# Fitting a minibinder to a carrier domain

How can a binder cover exposed hydrophobic side chains while accommodating the charged groups beside them? That is the problem at this helical site on a carrier domain-containing protein, where leucine, isoleucine and methionine lie among acidic and other polar residues.

Target sequence, possibly one domain of the protein: MKDKILGTVSEILGLDINENSIMEDIDKWDSLKTLQIIMALDEKNISIPLEKIAKVKSVKDLIIFAEEGE

Starting minibinder, 88 residues: SSSEFEERFNRRRRLRRMLRFLIKLLRSFIENGDEDIRDLAIDLAKFIAPNDDDYEDLLEMLENAGDDEDAIREIIDILEEIKDRLAQ

Predicted starting complex, target first:
Amino acid sequence: MKDKILGTVSEILGLDINENSIMEDIDKWDSLKTLQIIMALDEKNISIPLEKIAKVKSVKDLIIFAEEGE
Amino acid sequence: SSSEFEERFNRRRRLRRMLRFLIKLLRSFIENGDEDIRDLAIDLAKFIAPNDDDYEDLLEMLENAGDDEDAIREIIDILEEIKDRLAQ
């Protein structure tokens, strides 16, 4: 799961990232990019709980919230 | 070509998934009143609309609905119908 999330985030942002990457440090990572990442993860059968989407601030958040939706 | 067919199929499938997600966001907003969820729904509708002319009217309806539950439920019904037609 983690590798798919990392790959998806990297692909959507067009940047090399890691599990410690945070939205605040990445200028290209705005709210629309977060939404694109969430929908791409859903397409890969990785669901983020709807109430958590607005709380995403990092790759680590995506991993944690995806594991909660298992 | 096979490549063009796959691209059109994938675009339609992605659109269906975006509509499904938009419907989920709107239902959640009705239930919880979370303005962050409404803002996400509007952002998604804005992302959909430039790619398909039929959705510009829906974006306008969504922006005008505010927190009016009946208006939002009407939008959900329209989105469900469109989503079902894309599955045909």

Nothing here is measured in a laboratory: the structures and all effects on binding are computed predictions. Every mutation is in the binder, and each design is built from and compared with the current lead, the best design so far.

## Design 1: R14S and R17L

What happens when two helix 1 arginines become serine and leucine?

Result: The pair is predicted to be neutral and is not kept. Position 14 has no stable target contact either way. Position 17 trades contact with target Glu43 for target Met39, possibly an even exchange.

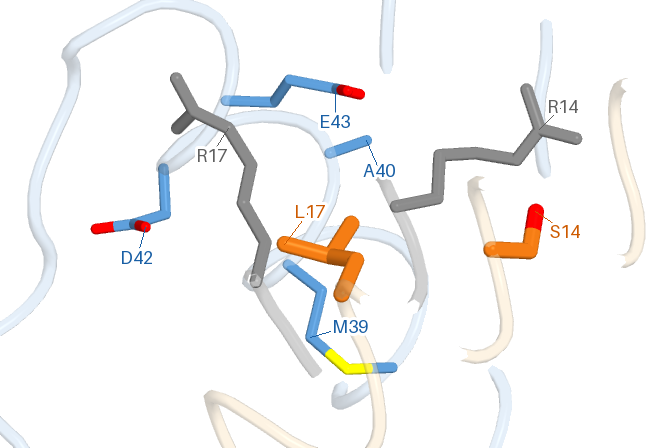
R17L and R14S with target Met39, Ala40, Asp42 and Glu43; old side chains are gray, new ones orange and target residues blue. Throughout, dashed lines are the polar contacts of just the one model drawn; the discussion ignores those that don't recur across predictions.

## Design 2: F9R

Does replacing a helix 1 phenylalanine with arginine matter?

Result: The modelled interaction is essentially unchanged, so Phe9 stays. Neither side chain reliably reaches the target. A salt bridge appears between binder Lys24 and target Asp42, without evident benefit.

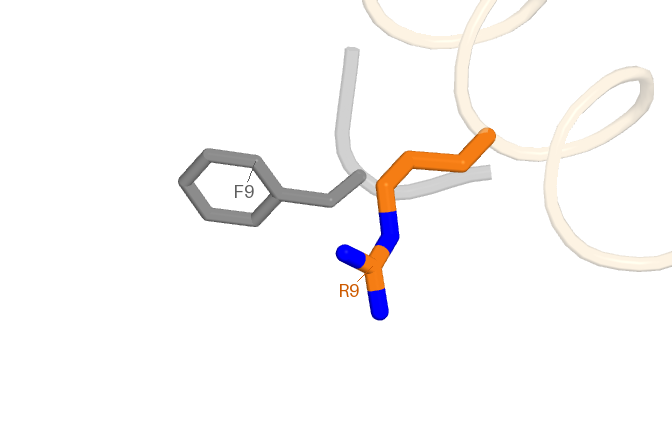
F9R, with no target residue near enough to draw.

## Design 3: F47V

What follows when valine replaces an aromatic ring on helix 2?

Result: There is no clear predicted gain or loss, and Phe47 remains. Both residues rest against target Leu32, suggesting that this contact does not require a ring.

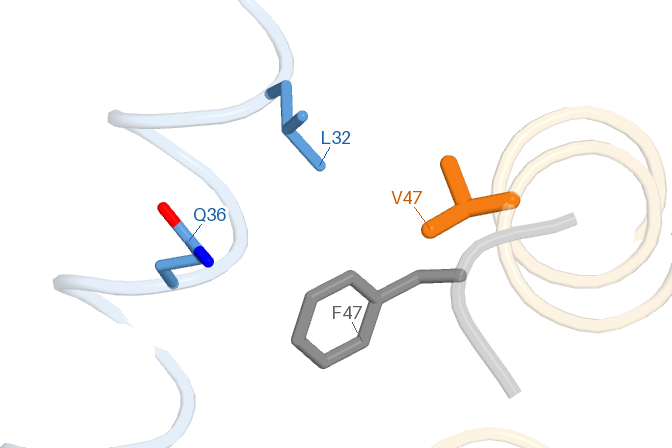
F47V with target Leu32 and Gln36.

## Design 4: I37Y

How does tyrosine compare with isoleucine at this helix 2 position?

Result: It brings a large predicted gain, and this design becomes the current lead. Ile37 only grazes target Leu50, and Tyr37 only grazes target Leu50 and Glu51, so the local contacts explain little.

Elsewhere, binder Phe21, Leu25 and Leu40 gain contacts with target Asp42, Leu50 and Ser31, respectively, while binder Phe21, Asp36 and Phe47 lose target Ile53, Ala54 and Leu32. The larger side chain may change how the binder sits.

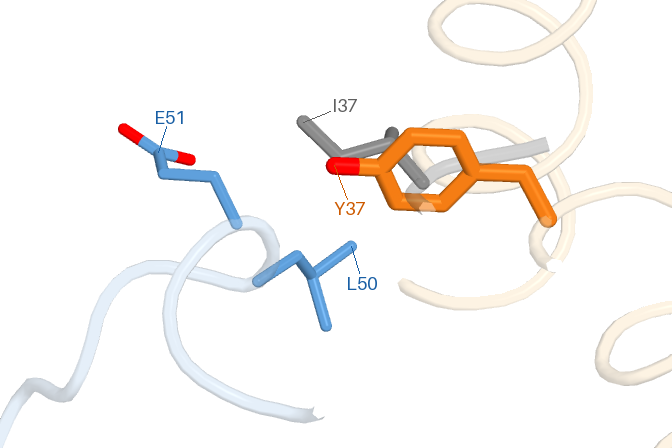
I37Y with target Leu50 and Glu51.

## Design 5: R17K and L44Y

What do lysine on helix 1 and tyrosine on helix 2 do together?

Result: They are predicted to be strongly deleterious and are discarded. In the current lead, Arg17 lies against target Met39, Asp42 and Glu43, forming a salt bridge with the aspartate, while Leu44 contacts target Leu35 and Met39. The mutant cannot be placed reliably on the target. Crowding by tyrosine and lysine's shorter reach are both possible causes.

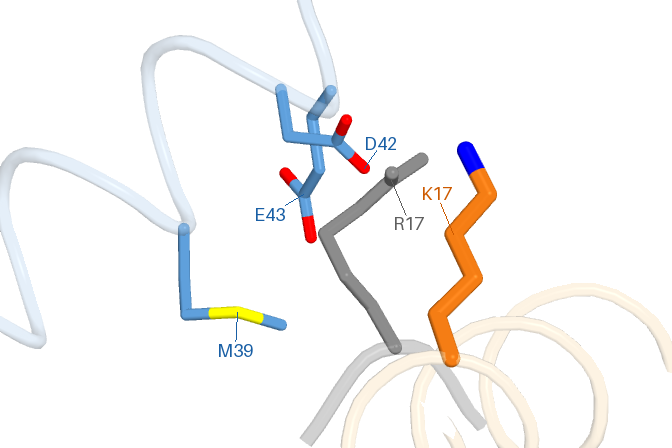
R17K with target Met39, Asp42 and Glu43.

## Design 6: M18Q and S28Y

What is the effect of placing glutamine and tyrosine along helix 1?

Result: The modelled interaction gets stronger, and both mutations enter the current lead. Gln18 preserves methionine's contact with target Met39. Where Ser28 has no lasting contact, Tyr28 lies against target Leu50 and Glu51. Binder Tyr37 also gains packing and a backbone hydrogen bond with target Leu50, although binder Phe21 and Leu25 lose that leucine. Added aromatic coverage plausibly helps, but neither mutation is tested alone.

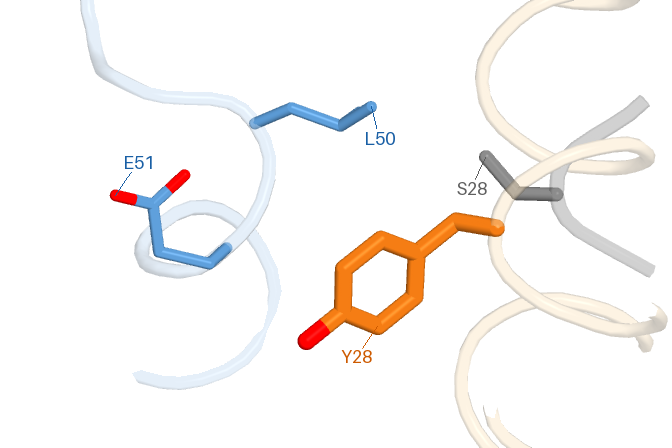
S28Y with target Leu50 and Glu51.

## Design 7: L25M and D43N

How do methionine on helix 1 and asparagine on helix 2 fare?

Result: They are predicted to be neutral, and neither is adopted. Met25 contacts target Leu35 as leucine does, and Asn43 retains aspartate's hydrogen bond to target Ser31. The negative charge at binder position 43 appears dispensable.

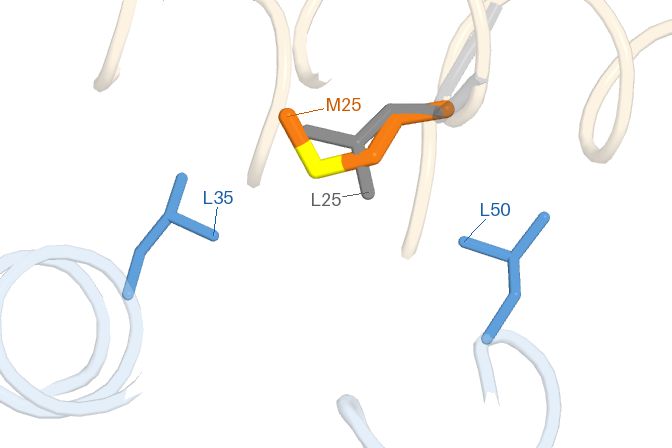
L25M with target Leu35 and Leu50.

## Design 8: F21I

What happens when a helix 1 ring becomes a branched aliphatic side chain?

Result: The predicted loss is large, so Phe21 stays. Its ring spans target Ile38, Met39 and Asp42, whereas Ile21 merely brushes the methionine. Hydrophobicity alone seems insufficient without phenylalanine's reach and broad face.

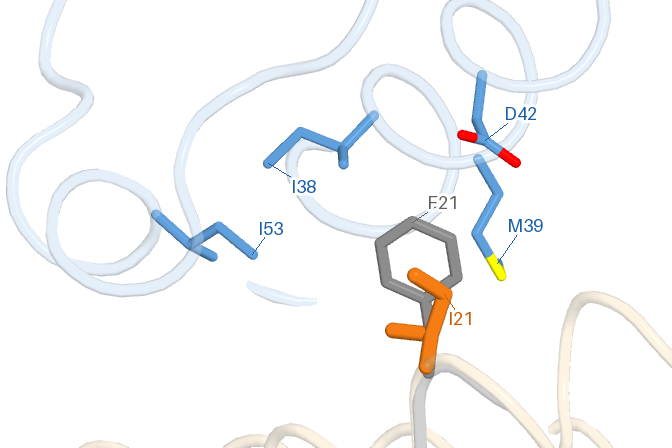
F21I with target Ile38, Met39, Asp42 and Ile53.

## Design 9: K24R and F47N

What comes of pairing arginine on helix 1 with asparagine on helix 2?

Result: The modelled interaction gets weaker, and the pair is dropped. Arg24 keeps lysine's contact with target Leu50. Phe47 touches target Leu32 and Gln36 in the current lead, but Asn47 retains only the leucine. Binder Arg17 also loses its salt bridge to target Asp42. Either mutation could be responsible.

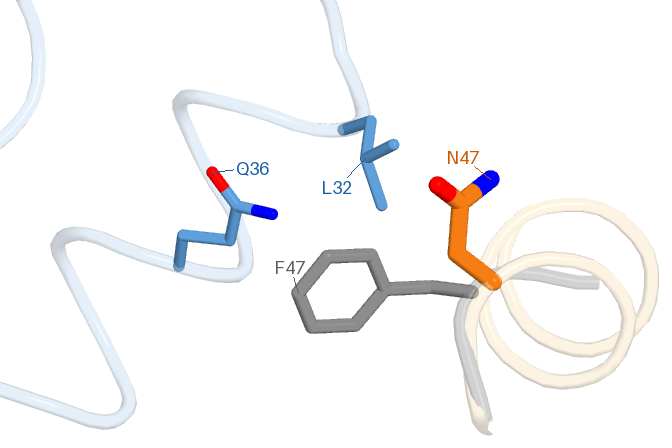
F47N with target Leu32 and Gln36.

## Design 10: Q18N

Does shortening this helix 1 amide by one methylene matter?

Result: The mutation is predicted to be deleterious and is not kept. Gln18 rests against target Met39, which Asn18 scarcely reaches. Binder Phe21 and Leu25 also lose target Ile38 and Leu35, respectively. With the amide conserved, length is the likely difference.

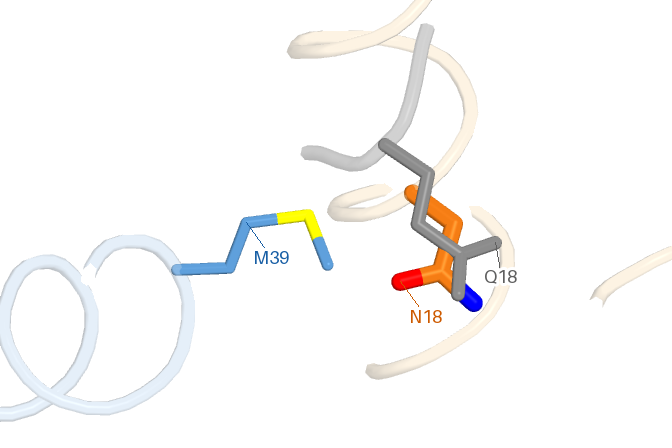
Q18N with target Met39.

## Design 11: Q18M and K24R

How does helix 1 respond to its original methionine combined with arginine at position 24?

Result: A predicted loss leaves the current lead in place. Met18 and Arg24 preserve the contacts with target Met39 and Leu50, so these do not explain it. Elsewhere, binder Arg17, Phe21 and Leu25 lose packing against target Met39, Asp42 and Leu35, respectively. K24R is shared with design 9, which makes it suspect without isolating it.

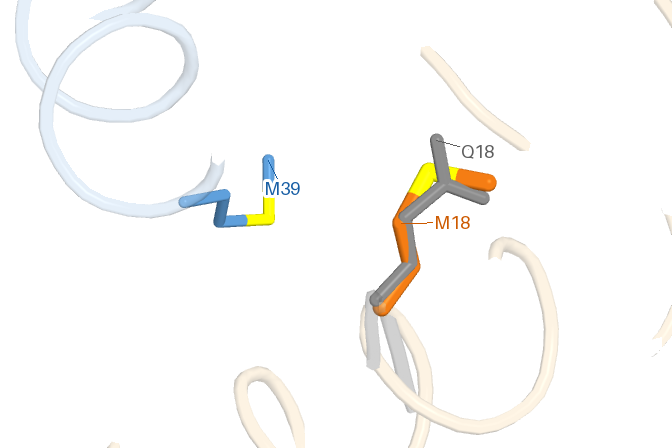
Q18M with target Met39.

## Design 12: L25V and D43A

What follows from smaller side chains on helices 1 and 2?

Result: The modelled interaction gets much weaker, and neither mutation is retained. Val25 loses leucine's contact with target Leu35. Ala43 gives up aspartate's hydrogen bond to target Ser31 and only skims target Leu32. Together they probably leave this patch poorly covered.

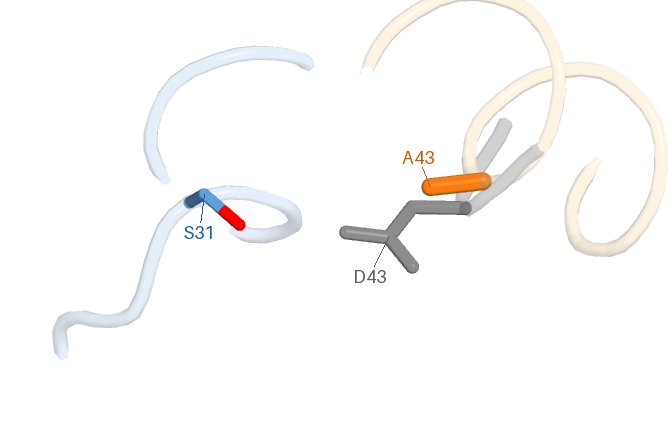
D43A with target Ser31.

## Design 13: R17K and F47N

What happens when lysine on helix 1 accompanies asparagine on helix 2?

Result: The combination is predicted to be deleterious and is set aside. Lys17 hardly reaches target Glu43, lacking arginine's packing and its salt bridge to target Asp42. Binder Arg20 loses its bridge to that aspartate too. Asn47 still touches target Leu32 and replaces packing against target Gln36 with a hydrogen bond, which apparently cannot compensate.

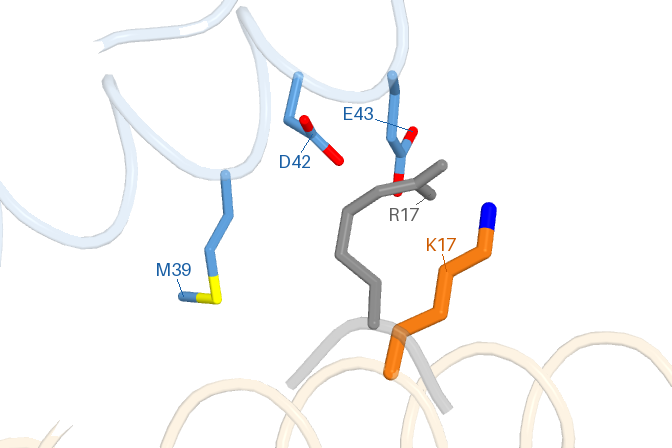
R17K with target Met39, Asp42 and Glu43.

## Design 14: Y37L

How does leucine compare with tyrosine on helix 2?

Result: It causes a large predicted loss, so Tyr37 remains. In the current lead, tyrosine hydrogen-bonds to the backbone of target Leu50 and Glu51 and lies against target Leu50 and Ala54. Leu37 contacts target Ile53 instead, and binder Arg17 and Arg20 lose their salt bridges to target Asp42. Like the original isoleucine, leucine lacks the ring and hydroxyl that seem to suit this position.

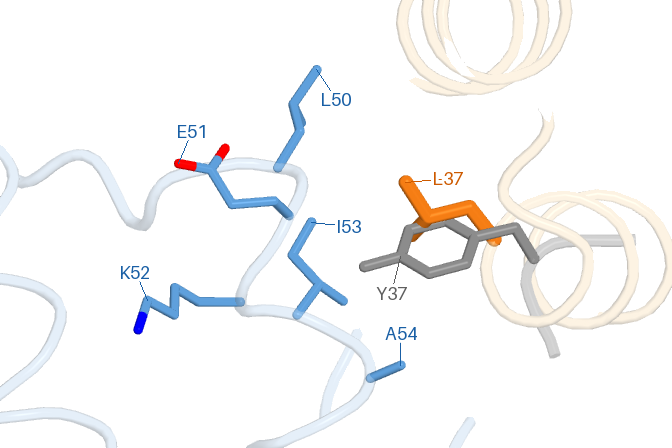
Y37L with target Leu50, Glu51, Lys52, Ile53 and Ala54.

## Design 15: L40T

What does threonine do in place of this helix 2 leucine?

Result: It is predicted to be strongly deleterious and is rejected. Leu40 sits against target Leu35 and Ala54, while Thr40 only grazes the former. Binder Leu25 also loses target Leu35. A shorter, more polar side chain probably fills this nonpolar space poorly.

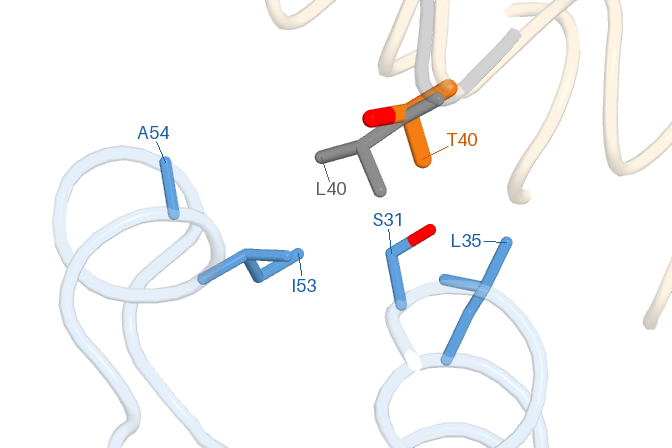
L40T with target Ser31, Leu35, Ile53 and Ala54.

## Design 16: D43T and D77A

What is the effect of replacing aspartates on helices 2 and 4?

Result: The modelled interaction stays about level, and the current lead stands. Thr43 exchanges the hydrogen bond to target Ser31 for packing against target Leu32 and Leu35, suggesting that nonpolar contact can substitute here. Position 77 makes no consistent target contact in either form.

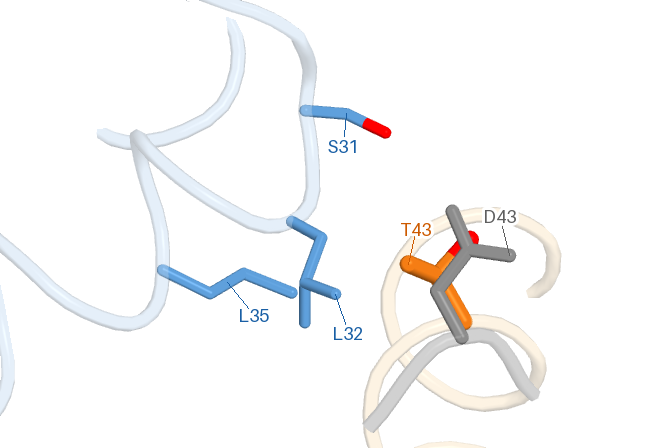
D43T with target Ser31, Leu32 and Leu35.

## Design 17: L25F and D43I

How do phenylalanine on helix 1 and isoleucine on helix 2 fare?

Result: A predicted gain makes this design the current lead. Leu25 contacts only target Leu35, but Phe25 also reaches target Leu50 and Ile53. Ile43 replaces the hydrogen bond to target Ser31 with packing against target Leu32 and Leu35. Binder Tyr37 adds a hydrogen bond to the backbone of target Ala54. Fuller hydrophobic coverage is a likely reason, though the credit belongs to the pair.

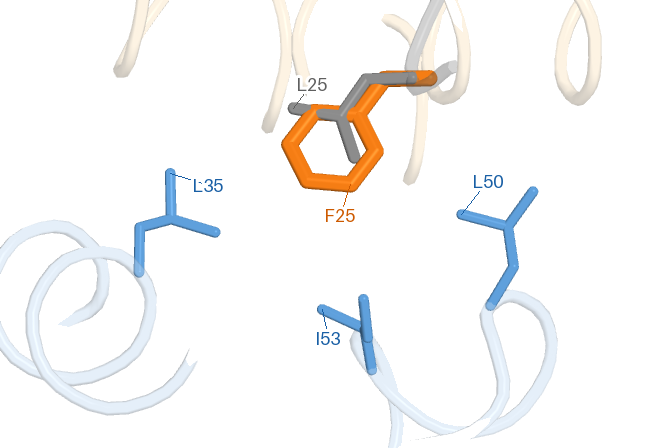
L25F with target Leu35, Leu50 and Ile53.

## Design 18: F25R and L44E

What happens with arginine on helix 1 and glutamate on helix 2?

Result: The modelled interaction gets far weaker, and both are discarded. In the current lead, Phe25 covers target Leu35, Leu50 and Ile53, and Leu44 meets target Met39. No dependable arrangement emerges for the mutant complex. Burying charges against these nonpolar residues is probably costly, but the two effects cannot be separated.

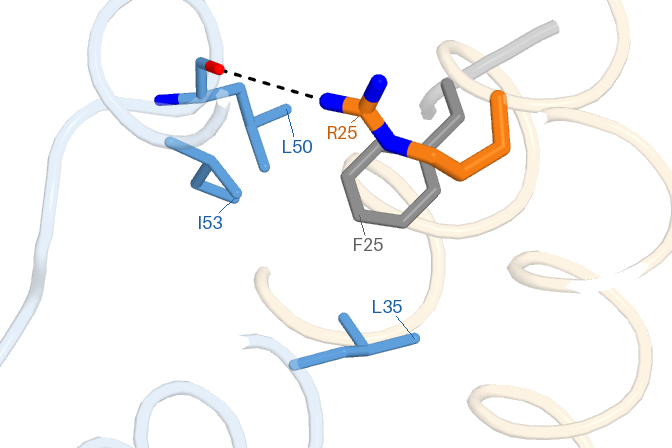
F25R with target Leu35, Leu50 and Ile53.

## Design 19: F47H and D57P

What do histidine on helix 2 and proline on helix 3 change?

Result: The pair is predicted to be neutral and is not carried forward. His47 keeps phenylalanine's contact with target Leu32, and neither Asp57 nor Pro57 steadily engages the target. Proline can disrupt helices, but no net penalty is apparent here.

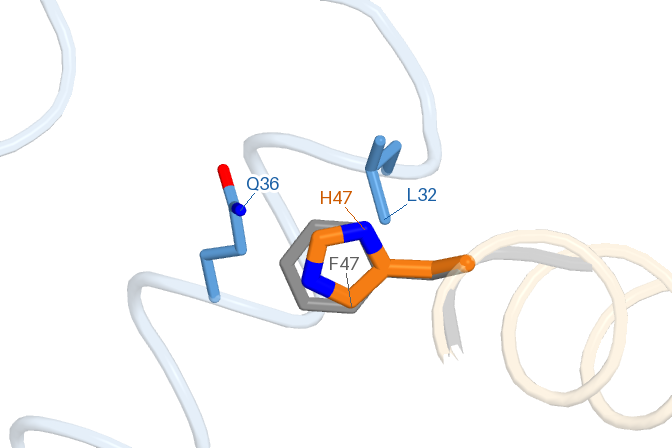
F47H with target Leu32 and Gln36.

## The resulting binder

Design 17 is the best overall, carrying M18Q, L25F, S28Y, I37Y and D43I. It shows a large predicted gain over the start, and its interface is modelled with confidence.

Final sequence: SSSEFEERFNRRRRLRRQLRFLIKFLRYFIENGDEDYRDLAIILAKFIAPNDDDYEDLLEMLENAGDDEDAIREIIDILEEIKDRLAQ

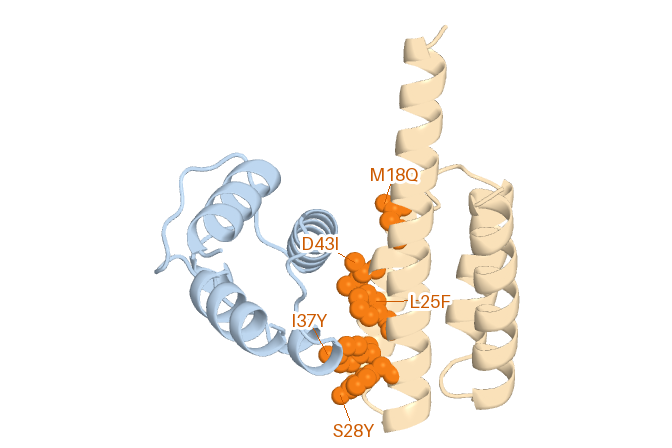
The whole final complex, with the target pale blue, the binder pale orange and side chains that differ from the start as orange spheres.

## What this target wants from a binder

The predictions favor broad hydrophobic coverage from binder helices 1 and 2. Single mutations give the firmest support to Phe21 over target Ile38 and Met39, Leu40 against target Leu35 and Ala54, and Tyr37, which combines packing with hydrogen bonding to the target backbone at Leu50, Glu51 and Ala54. Paired mutations support aromatic residues at binder positions 25 and 28, near target Leu50, and aliphatic ones at 43 and 44, beside target Leu32, Leu35 and Met39.

At the acidic edge, the favored design sets binder Arg13 against target Glu43, and binder Arg17 and Arg20 against target Asp42, though Arg17 is replaceable in the starting design. Binder position 18 appears to need glutamine's length to reach target Met39. Position 47 is more permissive, accepting valine or histidine.

The predictions argue against the smaller replacements tried at binder positions 18, 21, 37 and 40. With less certainty about individual causes, they also disfavor valine or arginine at 25, alanine at 43, tyrosine or glutamate at 44, and combinations containing R17K, K24R or F47N.